# Mutating a helical minibinder against the copper chaperone PCu(A)C

The starting design was a 94-residue minibinder that laid helices 2 and 3 across a loop-rich face of the bacterial copper chaperone PCu(A)C. All structures and binding outcomes here were computed, and none was measured.

Target sequence: MKRRWMMVLLAAALTGAAAQATAEQAPMGVSLERPWARASIGTSRPAAAYLTIINRGLEPARLVDITTPLAGRAEVHLTVKTDNVMRMEQVERLDVPPGGRVVFEPGGLHIMLLDLRQPLTKGGTLPLTLRFSGGGSIDASVPVFGPGARGPDR

Starting binder: SDDKIENEKLAKELEKIIKILIKEFEAWLKIVIKKGNPPKLAFDLMDFIFLFKELLEIVEEDASQAKNAKKLLEDIIEDFEDNVQDELIKVLNQ

Structure prediction before any mutation:
Amino acid sequence: MKRRWMMVLLAAALTGAAAQATAEQAPMGVSLERPWARASIGTSRPAAAYLTIINRGLEPARLVDITTPLAGRAEVHLTVKTDNVMRMEQVERLDVPPGGRVVFEPGGLHIMLLDLRQPLTKGGTLPLTLRFSGGGSIDASVPVFGPGARGPDR
Amino acid sequence: SDDKIENEKLAKELEKIIKILIKEFEAWLKIVIKKGNPPKLAFDLMDFIFLFKELLEIVEEDASQAKNAKKLLEDIIEDFEDNVQDELIKVLNQ
Repeated sequence: MKRRWMMVLLAAALTGAAAQATAEQAPMGVSLERPWARASIGTSRPAAAYLTIINRGLEPARLVDITTPLAGRAEVHLTVKTDNVMRMEQVERLDVPPGGRVVFEPGGLHIMLLDLRQPLTKGGTLPLTLRFSGGGSIDASVPVFGPGARGPDR
Repeated sequence: SDDKIENEKLAKELEKIIKILIKEFEAWLKIVIKKGNPPKLAFDLMDFIFLFKELLEIVEEDASQAKNAKKLLEDIIEDFEDNVQDELIKVLNQ
């Protein structure tokens, strides 16, 4: 009798804990997909990281800051091609529309890592924090691939 | 001093190889541009040329980086072979 009663109480406690663990959603409806970075050429040259920002929310998501402990600065840049000449322009504000997505890829948008404190090495990881207006943030552990990589699948 | 001499010899060899690669990729880029608007392939070739030029600068500035530069060059070539070479061959054979 008492042993069965104790087993019922234990099951109820575990069920309660499990229910609490499953109640939470992402705070902003914003998530990252396919994060990856290229290995750097030493520390004296910038490195590049890529990802997709997905906004499933009803409001625009504005990316306002990117930080990593491995670099002095991280900036959003866009590669612009004019008459077979490539130029990079800093994007100071990036908005992800409601229900939309923004893709970072070679030849387009990228996260430029400046003043590297250590080399990014193939097979390593890059910790990134993306911060949005309104106070939300996303931490990512970004895998590092070769210096000429085109994505995490190759 | 043996490591220093080995690094200086390797650096000279890498400079030679990287300069040849730049010239070959630039020649391929010209062909690819002639065959059409600058496609994704032309952009990829420009990107590899940039990487080779950055690597060349490191090797020219500091021979002690020669072993690291060799590893980076091998990784760059592997990335080209894995991601770009097949499409380049298709375009060159048109």

On helix 2, binder F43 and M46 sat against target M86, while acidic side chains paired with target R38, R45 and R150. Binder I58 and L72 shared target I41. Helix 3 ran along the target's G146–R150 loop and also reached its K122 and R154. Each step was made on the best design so far, called the reference.

## The target's arginines and the G146–R150 loop

Step 1 put F48E/E54D on the binder, and predicted affinity decreased relative to the reference. F48 had rested on target G148 and R150, whereas E48 formed a salt bridge with R150. D54 still lay against target R45, but binder D75 lost its bridge to target K122. The new charge pair may have been poor compensation for an aromatic surface.

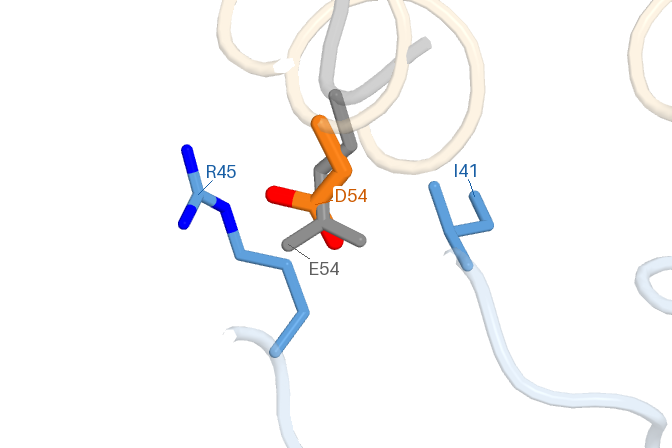
E54D beside target I41 and R45, with the old side chain gray, the new one orange and target residues blue. Here and below, any dashes link polar atoms that lie close in one sampled model; the text counts only contacts that most of the models share.

In step 2, the predicted effect of F43V/D79W on affinity was strongly detrimental. F43 had covered target T79, M86, P106 and G107, and D79 had hydrogen-bonded to the backbone of target G148 and A149. The variant could not be placed reliably. Shrinking the hydrophobic group or crowding the loop with tryptophan could each have been responsible.

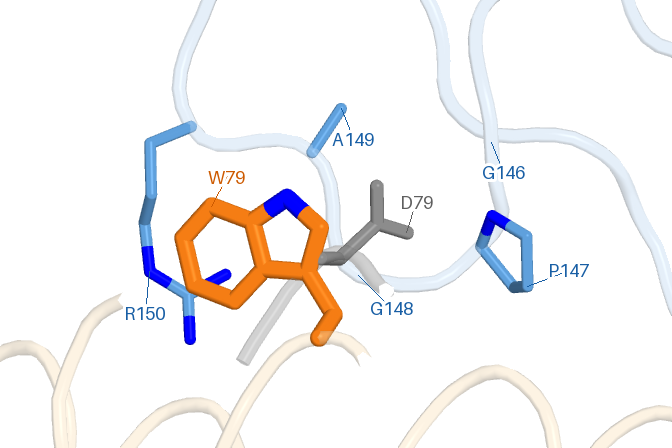
D79W at the target loop from G146 to R150.

The D47E/D79P variant of step 3 was predicted to perform far worse than the reference. D47 had bridged target R38 and R150, and no dependable binding arrangement emerged to show what the longer glutamate did. Proline removed the D79 carboxylate and may also have distorted helix 3.

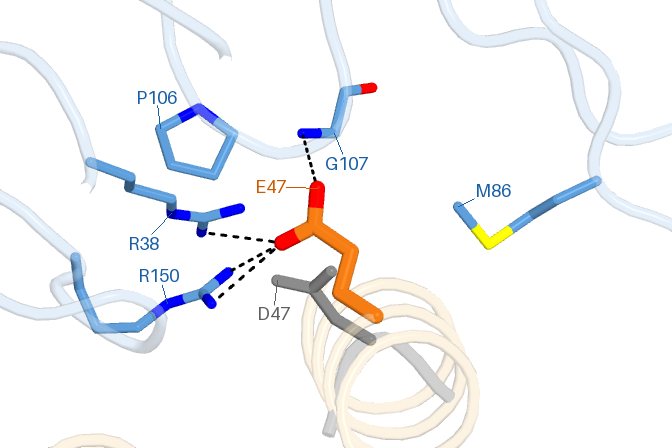
D47E among target R38, M86, P106, G107 and R150.

## The flanks near target N84 and I41

Step 4 introduced I33N/E61D, and modelled affinity roughly matched the reference. On helix 1, I33 had only grazed target N84, and N33 hydrogen-bonded to it. Shortening binder E61 removed a marginal contact with target R45. These peripheral changes were not kept.

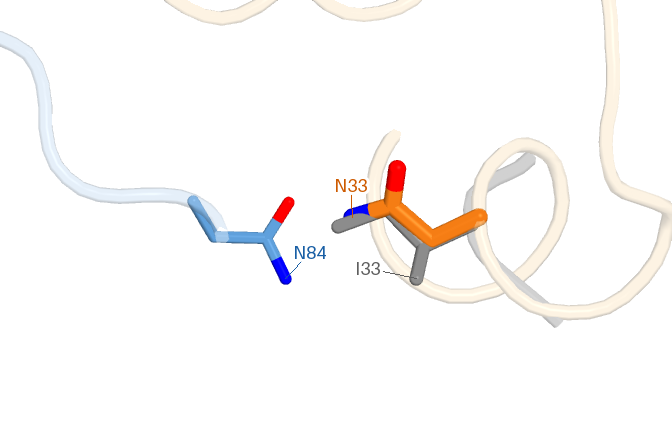
I33N next to target N84.

The expected effect of E61L/L72A in step 5 was detrimental. L61 made no lasting contact, and A72, like the leucine before it, touched target I41. Binder L55 and I58 gained contacts with target I41 and R45, respectively, while the bridge from binder D75 to target K122 disappeared. Alanine may have buried I41 less well.

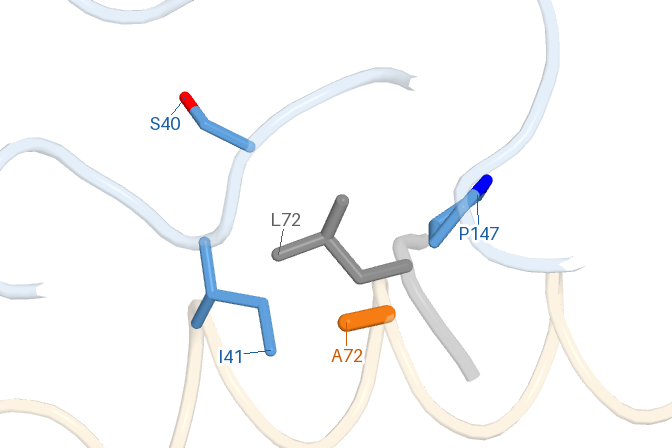
L72A with target S40, I41 and P147.

In step 6, the A42E/E54Q variant was predicted to perform better than the reference. A42 had lacked a regular partner, but E42 reached target K81 in a salt bridge. Q54 kept the contact with target R45 and added I41, and binder E61 now paired with R45. Either end of this stretch of helix 2 could have supplied the gain. Both mutations entered the reference.

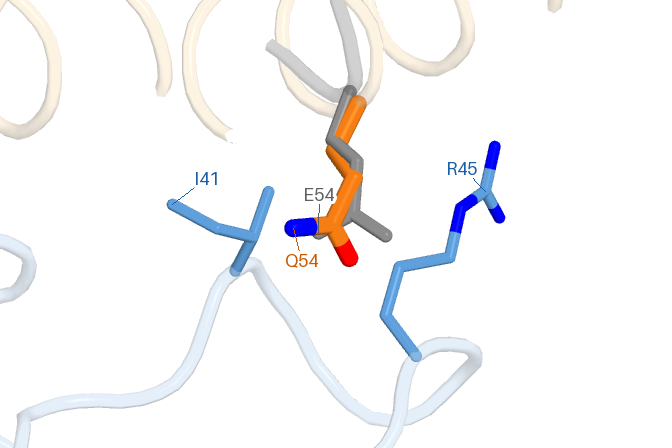
E54Q alongside target I41 and R45.

## Helix 3 and the patch around target M86

Step 7 placed F48V/N83W on the binder, and computed affinity fell far below the reference. Valine no longer reached target G148 or R150. N83 had touched target R150 and R154, but W83 retained only R150, and binder D47 also stopped lying against that arginine. Looser packing around R150 was a plausible cause.

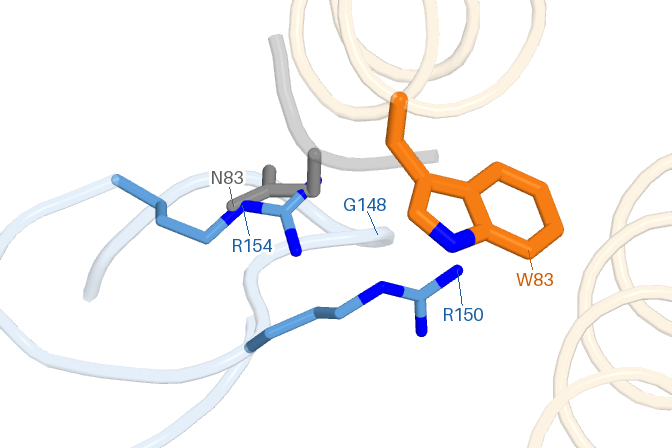
N83W near target G148, R150 and R154.

For E57A/D79S in step 8, the modelled effect was detrimental. A57 gave up the salt bridge with target R45. S79 touched target G148 but lacked aspartate's hydrogen bonds to the loop backbone, which a shorter, neutral group may have struggled to make. Binder L72 gained target P147, while binder F48 lost target G148 and binder E78 lost target K122.

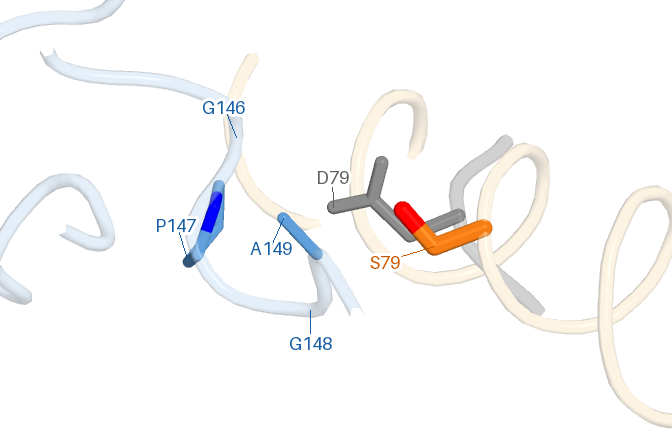
D79S against target G146, P147, G148 and A149.

The E42Q/L72R variant of step 9 was expected to perform far worse than the reference. Its placement was too uncertain for new contacts to be read. Glutamine removed the charge that had paired with target K81, and arginine put a long, charged group where leucine had met hydrophobic target I41. Either could have hurt.

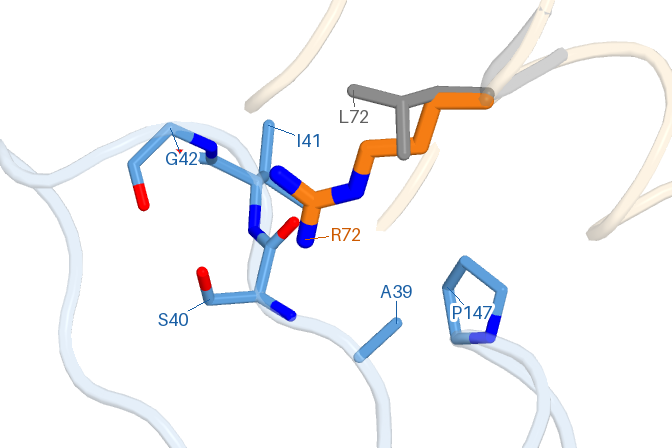
L72R, with the variant laid onto the earlier design's pose, near target A39, S40, I41, G42 and P147.

With F43K/M46Y in step 10, predicted affinity dropped sharply relative to the reference. K43 kept target M86 but lost T79, P106 and G107, and Y46 kept M86 but lost N84. Binder F48 also came away from target R150. A flexible, charged lysine probably covered this patch less well than a flat ring, although tyrosine's share of the loss was unknown.

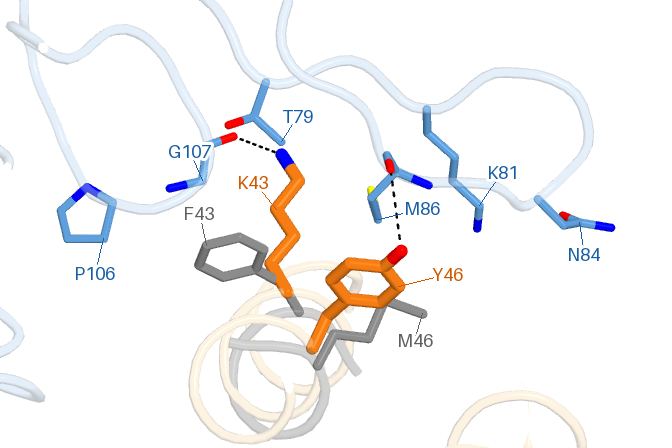
F43K/M46Y among target T79, K81, N84, M86, P106 and G107.

## Around target I41 and P147

The predicted effect of N7D/I58Y in step 11 was beneficial. Position 7, on helix 1, had no regular target contact before or after. I58 had touched target I41, whereas Y58 extended over I41 and G42, and binder L55 also settled against I41. Broader coverage of this loop by the ring seemed the likelier explanation, though it was not tested alone. Both mutations were carried forward.

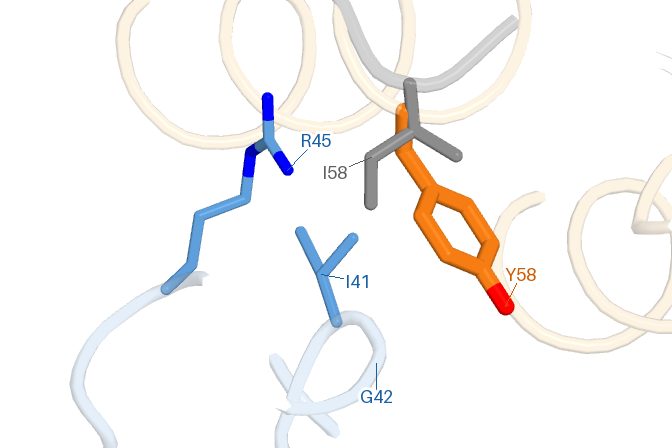
I58Y beside target I41, G42 and R45.

In step 12, the L51P/D82Y variant was computed to perform worse than the reference. L51 had rested on target P147, while P51 only brushed target I41. Y82 replaced a backbone hydrogen bond to target R154 with packing against it. A proline in the middle of helix 2 may have strained the helix as well as removing a hydrophobic contact.

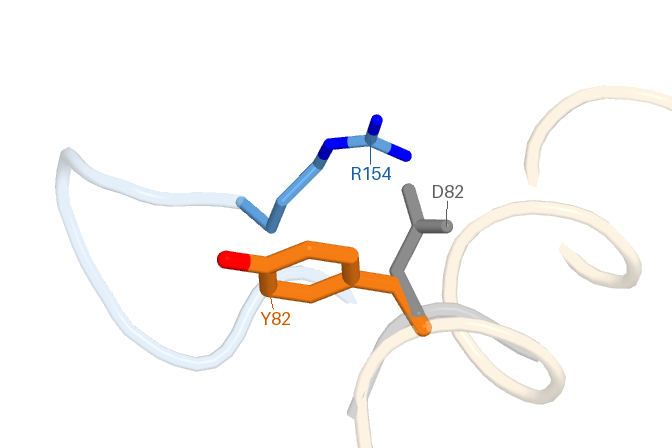
D82Y next to target R154.

Step 13 introduced E57K/I76L, and expected affinity stayed about level with the reference, which was retained. K57 lost the salt bridge to target R45, and L76 preserved isoleucine's contact with target P147. Binder I33 gained target N84 as binder L51 left P147. The charge pair at position 57 appeared dispensable in this setting.

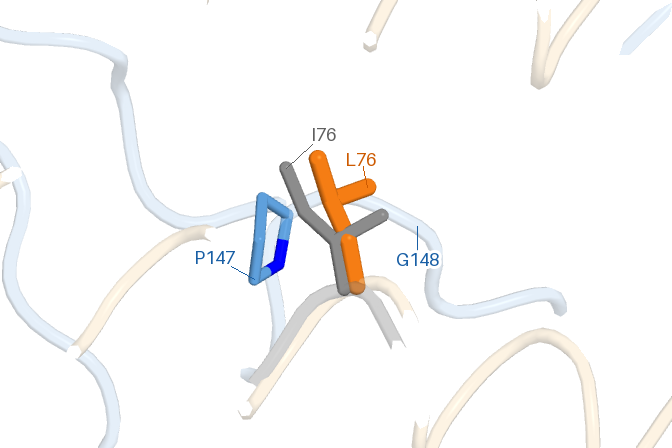
I76L against target P147 and G148.

## The charged contacts at target R38, R150 and R45

In step 14, the computed effect of M46E/D47W was detrimental. M46 had lain across target K81, N84 and M86, but E46 scarcely reached M86. W47 leaned on target R38 and hydrogen-bonded to the target P147 backbone, at the cost of the salt bridges to R38 and R150. Target R150 also lost binder F48 and sat close to the like-charged binder K40. The new contacts apparently could not replace the lost packing and charge pairing.

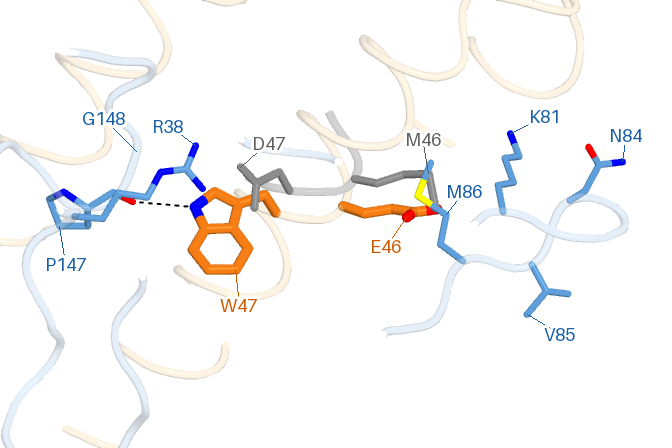
M46E/D47W with target R38, K81, N84, V85, M86, P147 and G148.

The D44R/E61R variant of step 15 was predicted to perform worse than the reference. R44 turned a salt bridge with target R150 into a close approach of positive charges, and binder D47 and F48 lost their packing on R150. R61 lost the pairing with target R45. Repulsion at R150 offered a reasonable explanation.

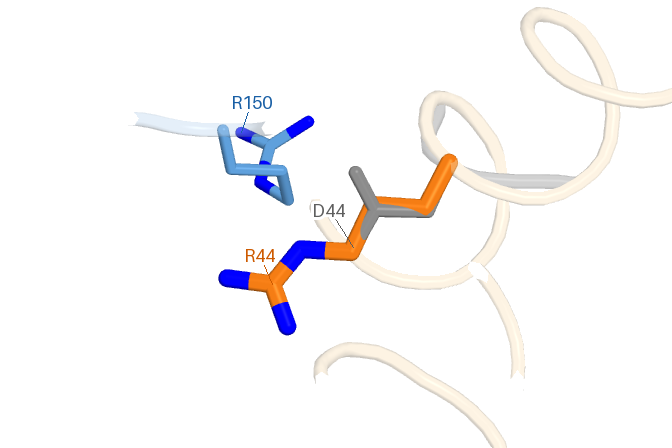
D44R facing target R150.

Step 16 put E57K/N83L on the binder, and modelled affinity decreased relative to the reference. K57 again lost the bridge to target R45, while L83 kept target R150 and R154 and added A149. Since E57K had been tolerated alongside I76L, suspicion fell on N83L, but its contacts did not explain the decline.

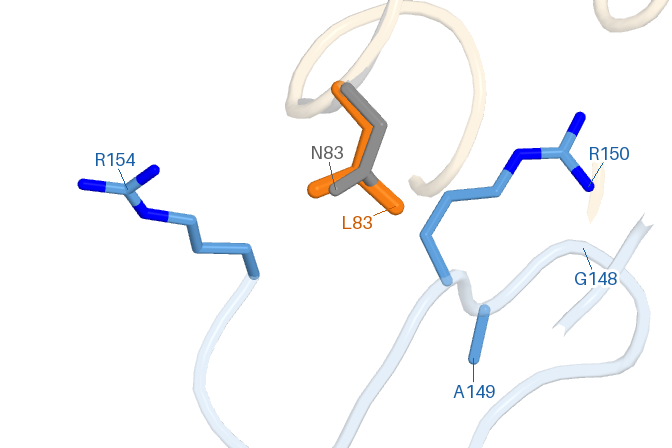
N83L near target G148, A149, R150 and R154.

For E57A/E61D in step 17, essentially no effect on affinity was expected. Neither residue kept its salt bridge with target R45: A57 only skimmed it, and D61 had no stable contact. This suggested that those bridges contributed little, perhaps because water competed for the charges. The reference stayed unchanged.

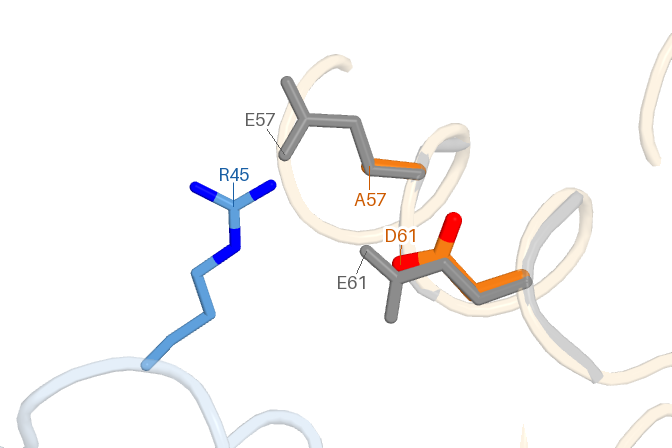
E57A/E61D at target R45, with the old binder laid onto the new pose.

## The whole interface

The best design was the step 11 reference, carrying N7D/A42E/E54Q/I58Y. It was predicted to bind far better than the start, and its interface was modelled with confidence.

Final binder: SDDKIEDEKLAKELEKIIKILIKEFEAWLKIVIKKGNPPKLEFDLMDFIFLFKQLLEYVEEDASQAKNAKKLLEDIIEDFEDNVQDELIKVLNQ

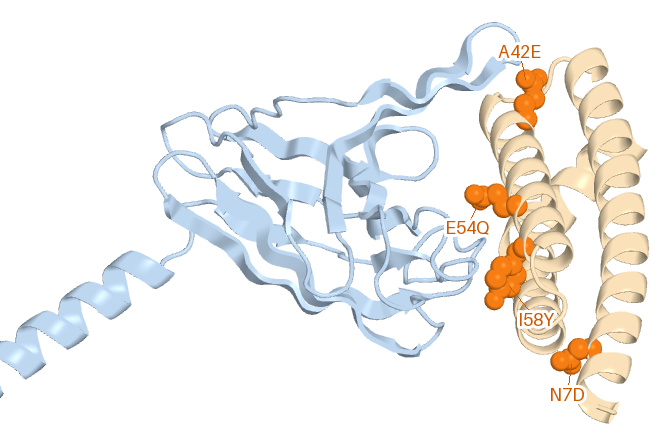
The final complex, with the target pale blue, the binder pale orange and side chains that differ from the start as orange spheres.

Because mutations came in pairs, preferences at single positions remained inferences. Around target R38 and R150, the predictions favored short acids at binder D44 and D47, with an aromatic F48 beside them. Along the target's G146–R150 loop, they favored binder D79 for backbone hydrogen bonds, a small polar N83, and aliphatic side chains at positions 51 and 76. At the flanks, they favored hydrophobic binder F43 and M46 over target M86, and binder L72 with an aromatic Y58 around target I41. An acid at binder position 42, facing target K81, was favored together with a neutral Q54.

The predictions disfavored smaller or charged replacements at most of the hydrophobic contacts tested, positive charge beside target R150, and proline within the binding helices. Salt bridges from binder positions 57 and 61 to target R45 appeared optional.